The target is APOPT family protein CG14806, mitochondrial, from Calyptratae.

Target sequence: MFLMRNGTFRSKNLLRLYSIKEAQKVESYNEKPNPELIKQDYIGPPDKDSNIRPYVRCIPDNETPLAQILRLKRIEVETWNQNFWSKHNKRFYEEKEDFMKLHHQAGSTDISADEMSVFYKHFLDKNRKLHALYNLSCVPVFDD

Starting minibinder: QEFSPEERELAYLQLEPLISFAENEDLSPDLAPMIVYQVELLKKRVRKLGKKGLVSPELADEMADKLEEIAEELRRKRRQ

Predicted complex (target, then binder):
């Protein structure tokens, strides 16, 4: 029986429906396809640096000028997010490693939840402006 | 209201990376709190834009609901 997994499975499926709803079918890939040869969009596994699943967007035949603008904007936003989160995640782990080095120099090999909370607060305070800028840049349709 | 299906698609495009995080069973629990922080900021902004009439109230509510679902899944990952 899959009772314990049904909620998680439904939750994941519901979350993604809005990104591919109605007119678009997106197929998963394990090896990146050539964008010039595909006839539909593809989505890959999570990138190891960003943790975001990359799209490979096809280029439709006889694309209208509006459709081209939207496709290029979609690619722009996707690329921006890949770059932002790759850098964010690398900075996070670098700062975590530095924090852990100081913890080990104090003679401990384990870190408590309270100690991790100190690290999180420090990281957020240090990077507050970057996270605010992401929020403003992430939703271009809402920019004033 | 002047929001076209294209504008709606672009709005949902901003949720895509956050959905990827929520779907990723290999996402580090250590990273999840940082992503939840960003989800909460975006949720607050989307609701504010809806109140100002810069986004239709229907779209703003729909996006905020999705962001809350994403945050709930990410908070689950923090625990395990």
């Amino acid at each position: 029986m899959f009772l314990m997994r049904n909620g998680t499975f439904r939750s994941k499926n519901l979350l993604r429906l809005y990104s591919i709803k109605e007119a678009q079918k997106v197929e998963s890939y394990n090896e990146k396809p050539n964008p010039e040869l595909i006839k539909q969009d593809y989505i890959g596994p999570p990138d190891k640096d960003s943790n975001i699943r990359p799209y490979v967007r096809c280029i439709p035949d006889n694309e209208t000028p509006l459709a081209q603008i939207l496709r290029l904007k979609r690619i722009e936003v996707e690329t921006w997010n890949q770059n932002f989160w790759s850098k964010h995640n690398k900075r996070f782990y670098e700062e975590k490693e530095d924090f852990m080095k100081l913890h080990h120099q104090a003679g401990s090999t384990d870190i408590s939840a309270d100690e991790m909370s100190v690290f999180y607060k420090h990281f957020l305070d240090k990077n507050r402006k970057l996270h605010a800028l992401y929020n403003l840049s992430c939703v271009p349709v809402f920019d004033d | 209201q002047e929001f076209s299906p294209e504008e709606r698609e672009l709005a949902y495009l901003q949720l895509e990376p956050l959905i990827s995080f929520a779907e990723n069973e290999d996402l580090s629990p250590d990273l999840a709190p940082m992503i939840v922080y960003q989800v909460e900021l975006l949720k607050k902004r989307v609701r504010k834009l809806g109140k100002k009439g810069l986004v239709s109230p229907e779209l703003a509510d729909e996006m905020a609901d999705k962001l809350e679902e994403i945050a709930e899944e990410l908070r689950r990952k923090r625990r395990q």

All structures here, and every gain, loss or absence of change, are computed estimates rather than measurements.

The first mutant changes the binder's serine 20 to tyrosine, glutamine 38 to tyrosine and glutamate 69 to valine. On the target, Ser20 touches Ile52 and hydrogen-bonds to the Arg53 backbone, Gln38 lies against Trp85 and Tyr134 and bonds to the His131 backbone, and Glu69 grazes Leu15. By the model, this mutant is far less likely to bind. The binder shifts, and the tyrosines trade both backbone bonds for bonds to target Tyr55 and Asn135, perhaps because the rings are too bulky.

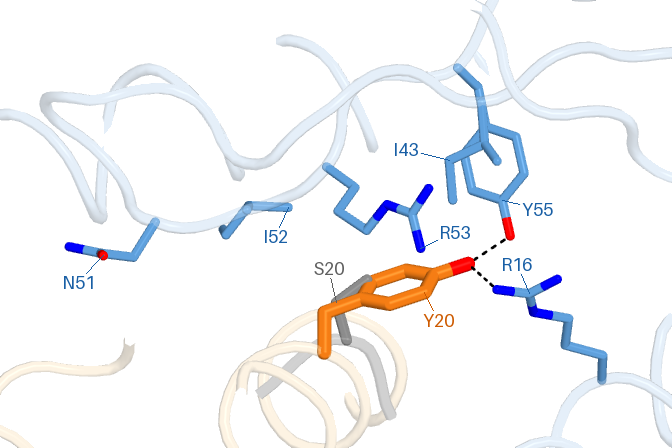
Serine 20 to tyrosine near target Ile52, Arg53 and Tyr55, with the old side chain gray, the new one orange and the target blue. Only one of the repeated predictions is pictured each time, with dashes for its possible hydrogen bonds; the text counts only contacts that most of the models share.

Methionine 34 to arginine, in helix 2, comes with methionine 63 to leucine, in helix 3. Met34 sits among target His88, Phe92, Tyr120, Phe123 and Leu124, while Met63 touches Phe142. The model rates binding less likely. Arg34 hydrogen-bonds to target His88 and Asn89 but brings charge into a largely hydrophobic site, a plausible cost. Leu63 loses its contact.

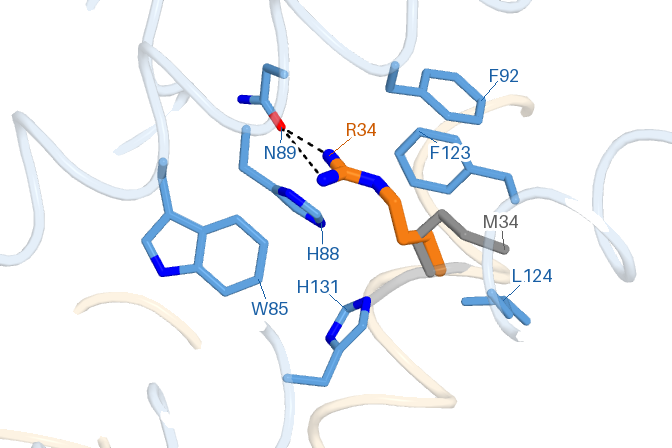
Methionine 34 to arginine among target His88, Asn89, Phe92 and Leu124.

Another mutant combines leucine 10 to phenylalanine, phenylalanine 21 to serine and leucine 31 to tyrosine. The original residues meet the target at Leu70 and Lys73, at Asn51, Ile52 and Trp85, and at Asn89 and Phe92, respectively. Predicted binding becomes far less likely. The pose changes, Phe10 moves to target Pro140, and Tyr31 bonds to Asn89. Ser21 no longer reaches Trp85, and that lost packing may outweigh the new bond.

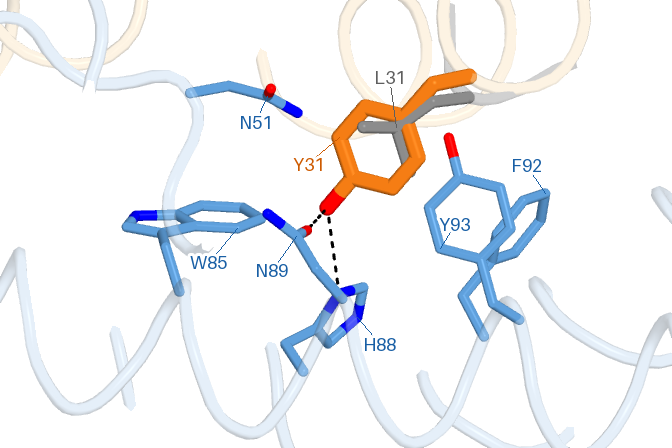
Leucine 31 to tyrosine beside target Asn89 and Phe92.

Phenylalanine 21 to serine is next paired with glutamate 23 to glutamine and aspartate 30 to glutamate. Phe21 covers target Trp85, Glu23 forms salt bridges with Arg16 and Arg53, and Asp30 forms one with Lys96. The mutant is less likely to bind, by the model. In a shifted pose, Glu30 keeps its bridge, but the lost charge at 23 and lost packing at 21 could both contribute.

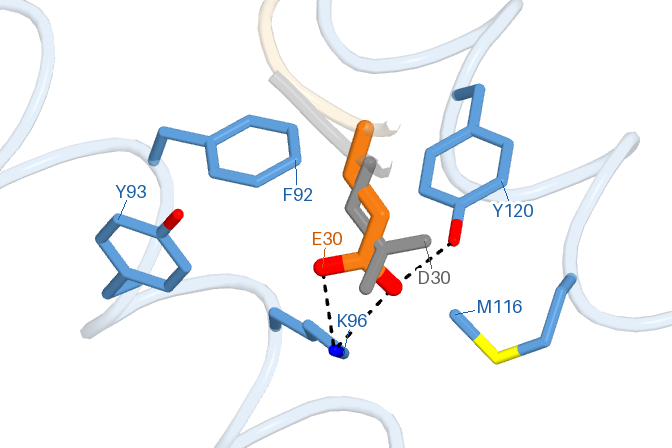
Aspartate 30 to glutamate near target Phe92, Lys96 and Tyr120.

Phenylalanine 21 to leucine accompanies glutamate 69 to alanine. Phe21 rests on target Asn51, Ile52 and Trp85, and Glu69 only brushes Leu15. The model finds this mutant more likely to bind, and it becomes the baseline. Leu21 keeps the same partners, suggesting that a smaller hydrophobe fits more easily, although Ala69, still peripheral, may also help.

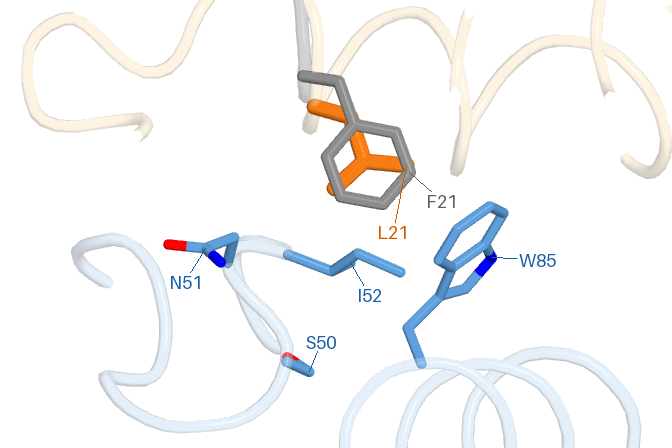
Phenylalanine 21 to leucine against target Asn51, Ile52 and Trp85.

The following mutations are glutamate 23 to leucine, methionine 34 to isoleucine and leucine 42 to aspartate. Glu23 pairs with target Arg16, Met34 fills the aromatic site around Phe92, and Leu42 skims Asn135 and Val139. Binding is predicted to be more likely, so all three join the baseline. Leu23 meets target Tyr18, Ile34 preserves methionine's contacts with a less flexible side chain, and Asp42 hydrogen-bonds to Asn135. Their individual shares are unresolved.

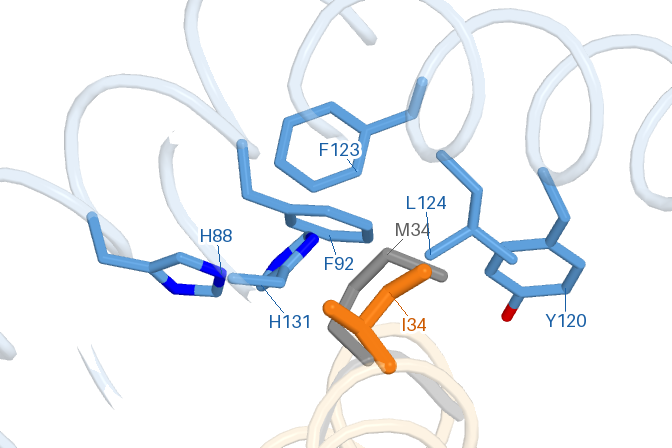
Methionine 34 to isoleucine among target His88, Phe92, Tyr120, Phe123 and Leu124.

Glutamine 1 to methionine is tested with glutamine 38 to methionine. Gln1 has no stable partner, whereas Gln38 contacts target Trp85, His131 and Tyr134 and bonds to the His131 backbone. The model makes this mutant far less likely to bind. Met1 remains free, which points to position 38, where methionine retains the packing but cannot donate the amide's hydrogen bond. The binder moves, and its Tyr12 loses bonds to target Tyr55 and Arg57.

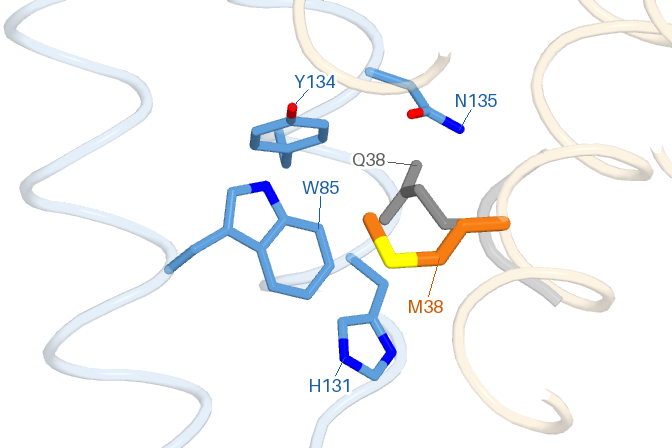
Glutamine 38 to methionine beside target Trp85, His131 and Tyr134.

Leucine 21 to phenylalanine, leucine 27 to phenylalanine and proline 33 to valine alter residues lying on the target's Trp85 patch, Asn51 and Tyr120, respectively. Binding is far less likely in the model. Each keeps its partners, yet the pose shifts and binder Tyr12 again loses bonds. Two added rings near target Asn51 may crowd the site.

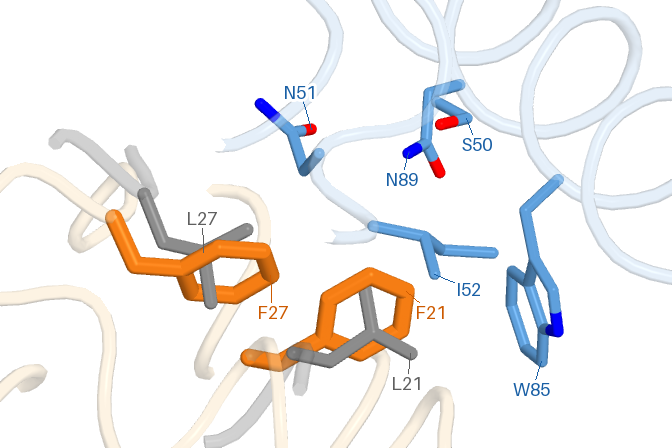
Leucines 21 and 27 to phenylalanine around target Asn51, Ile52 and Trp85.

One mutant carries isoleucine 19 to leucine, serine 20 to leucine and leucine 49 to asparagine. Ile19 touches target Leu17, Ser20 bonds to the Arg53 backbone, and Leu49 leans on Phe142. By the model it is less likely to bind. With the binder displaced, Leu19 meets target Tyr18, Leu20 contacts Leu17 and Tyr55 without the backbone bond, and Asn49 disengages. Either loss could be responsible.

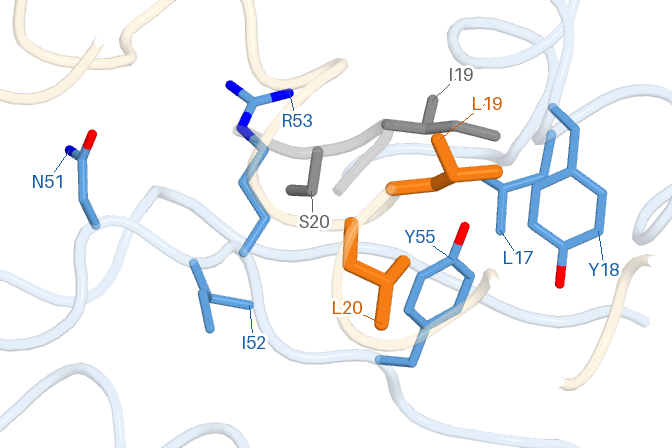
Serine 20 and isoleucine 19 to leucine near target Leu17, Tyr18, Arg53 and Tyr55.

Isoleucine 19 to leucine returns with leucine 23 to glutamate and proline 33 to valine, at positions touching target Leu17, Tyr18 and Tyr120, respectively. The mutant is about as likely to bind, by the model, and the baseline stays. Leu19 moves to target Leu15, Glu23 restores the Arg16 salt bridge, and Val33 keeps Tyr120. These positions appear tolerant, unless opposing effects cancel.

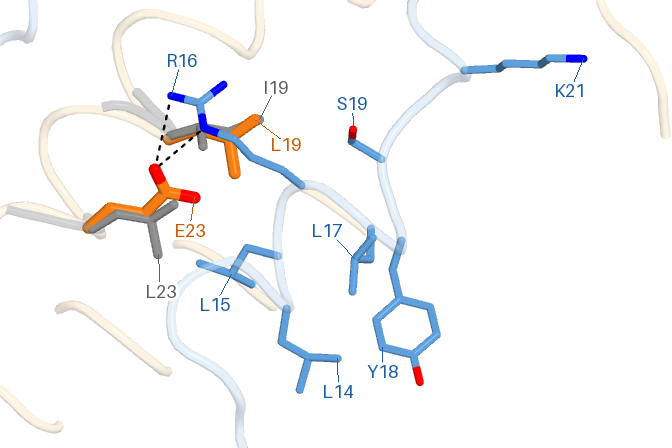
Leucine 23 to glutamate and isoleucine 19 to leucine near target Leu15, Arg16, Leu17 and Tyr18.

Leucine 21 to tryptophan is combined with glutamate 72 to lysine. Leu21 nestles against target Asn51, Ile52 and Trp85, while Glu72 scarcely reaches Asn13. The model judges binding far less likely. Trp21 adds a bond to the target's Asn51 backbone, but the binder shifts and its Tyr12 loses contacts. Since Lys72 stays marginal, the indole's size is the likelier cause.

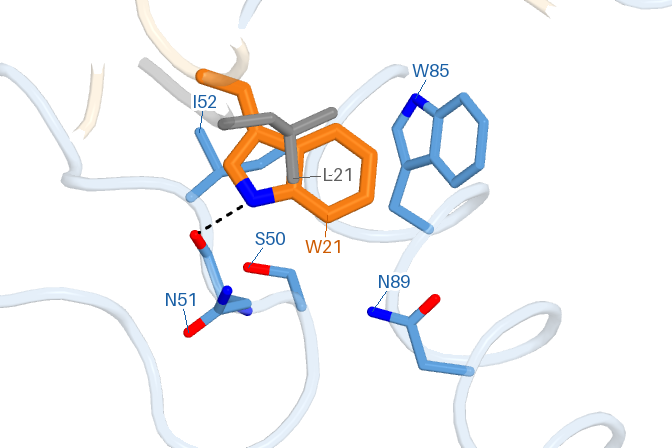
Leucine 21 to tryptophan against target Asn51, Ile52 and Trp85.

Leucine 27 to glutamine, leucine 31 to serine and tyrosine 37 to threonine come together. Leu27 covers target Asn51, Leu31 meets Asn89 and Phe92, and Tyr37 lies on Leu124 and His131. This mutant is far less likely to bind, according to the model, which cannot place it reliably. Removing so much nonpolar surface probably undermines the packing.

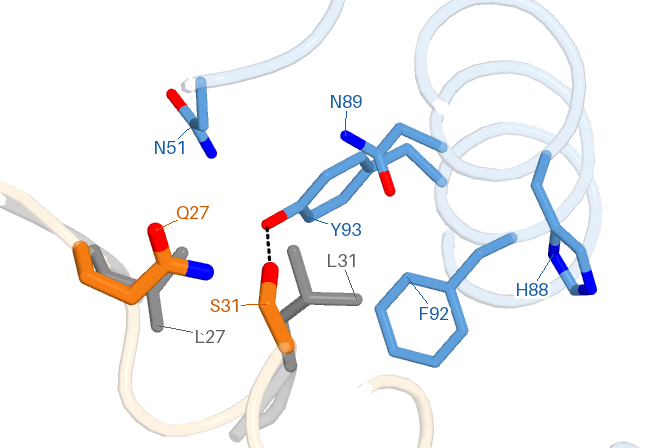
Leucine 31 to serine and leucine 27 to glutamine near target Asn51, Asn89 and Phe92.

A further mutant has leucine 10 to glutamate, asparagine 24 to proline and aspartate 30 to leucine. Leu10 now touches target Phe142, Asn24 contacts Pro46 and bonds to the Asn51 backbone, and Asp30 pairs with Lys96. Modelled binding is far less likely, and no dependable pose emerges. Each mutation plausibly removes a suitable partner: a hydrophobe, a hydrogen-bonding amide or a countercharge.

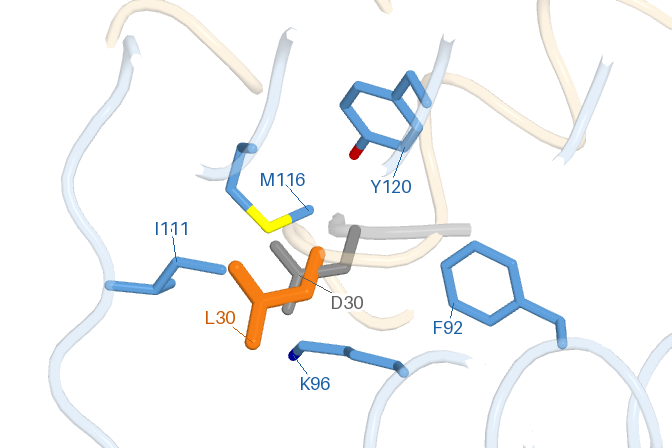
Aspartate 30 to leucine near target Phe92, Lys96 and Tyr120, with the mutant laid onto the baseline pose.

Serine 20 to aspartate joins leucine 21 to phenylalanine and aspartate 42 to arginine. Ser20 bonds to the target's Arg53 backbone, Leu21 contacts Asn51, Ile52 and Trp85, and Asp42 bonds to Asn135. The model considers the mutant less likely to bind. Both bonds survive, and Asp20 gains a salt bridge with target Lys21, so local contacts do not explain the decline. The pose shifts, however, and binder Tyr12 loses bonds, as with earlier rings at 21.

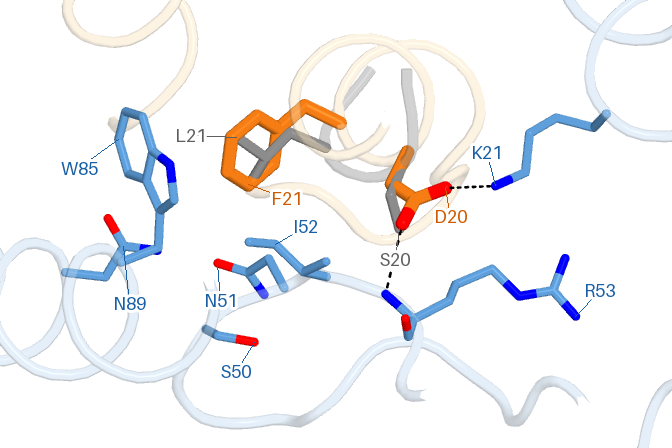
Leucine 21 to phenylalanine and serine 20 to aspartate near target Lys21, Ile52, Arg53 and Trp85.

Tyrosine 12 to valine is made with proline 17 to valine and isoleucine 35 to phenylalanine. Tyr12 hydrogen-bonds to target Gln24, Tyr55, Arg57 and Glu78 and lies on Arg74, while Pro17 touches Asn81 and Ile35 touches Trp85. By the model, binding is far less likely. The binder repositions, Val17 adds target Val77 and Glu78, and Phe35 keeps Trp85. Val12 holds nothing steadily, making the lost polar network the main suspect.

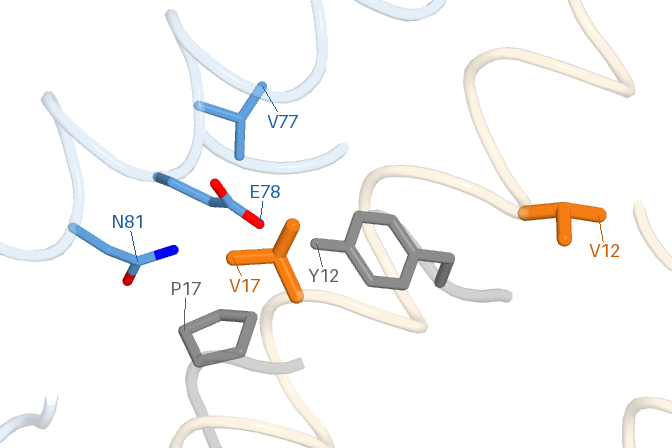
Tyrosine 12 and proline 17 to valine, with target Val77, Glu78 and Asn81 and the old binder laid onto the new pose.

Leucine 18 to glutamate and leucine 49 to glutamine affect one residue at the fringe of target Trp85 and Tyr134 and another resting on Phe142. The result is far less likely to bind in the model. Glu18 stays marginal, Gln49 nearly leaves Phe142, and binder Tyr12 loses bonds. Polar groups may suit these aromatic surroundings poorly or disturb the binder's own packing.

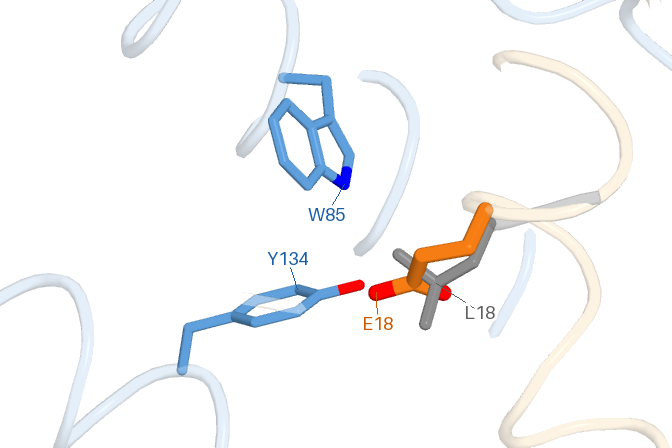
Leucine 18 to glutamate near target Trp85 and Tyr134.

Glutamate 16 to isoleucine, glutamine 38 to methionine and valine 55 to tryptophan form another mutant. Glu16 bonds to target Tyr55, Gln38 bonds to the His131 backbone, and binder Val55 touches Phe142. Binding is less likely, by the model. In the altered pose, Ile16 and Trp55 lack stable partners and Met38 again forfeits the His131 bond. Any of these losses may matter.

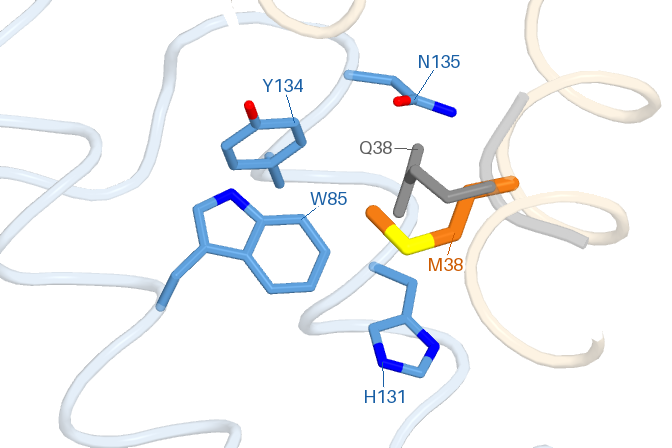
Glutamine 38 to methionine near target Trp85, His131, Tyr134 and Asn135.

The best design carries Leu21, Leu23, Ile34, Asp42 and Ala69. The model places it confidently and finds it far more likely to bind than the starting minibinder.

Final sequence: QEFSPEERELAYLQLEPLISLALNEDLSPDLAPIIVYQVELDKKRVRKLGKKGLVSPELADEMADKLEAIAEELRRKRRQ

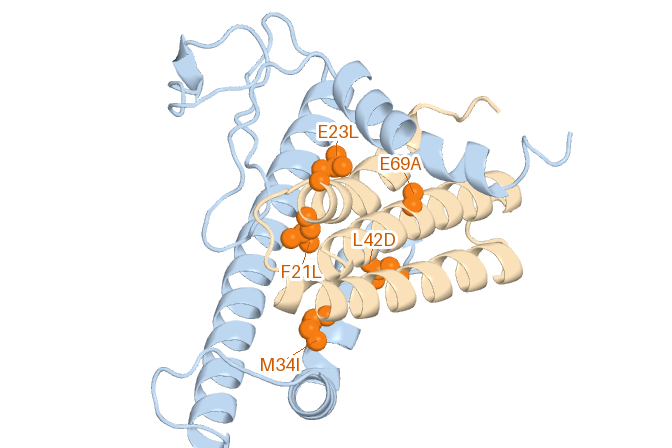
The final complex, with the target pale blue, the binder pale orange and side chains that differ from the start as orange spheres.

For this target, the predictions favor medium-sized aliphatic side chains on its aromatic patches: binder Leu21 against target Ile52 and Trp85, Leu31 and Ile34 around Phe92, and Leu49 on Phe142, with binder Tyr37 covering target Leu124 and His131. They also favor specific polar pairs, namely binder Tyr12 with target Tyr55 and Arg57, Ser20 with the Arg53 backbone, Asp30 with Lys96, Gln38 with the His131 backbone and Asp42 with Asn135. Binder positions 19, 23 and 33 seem more permissive. Although the mutations were only tested in combination, the predictions argue against rings or serine at 21, bulk at 20, arginine at 34, replacing Gln38, and polar residues at 18 or 49.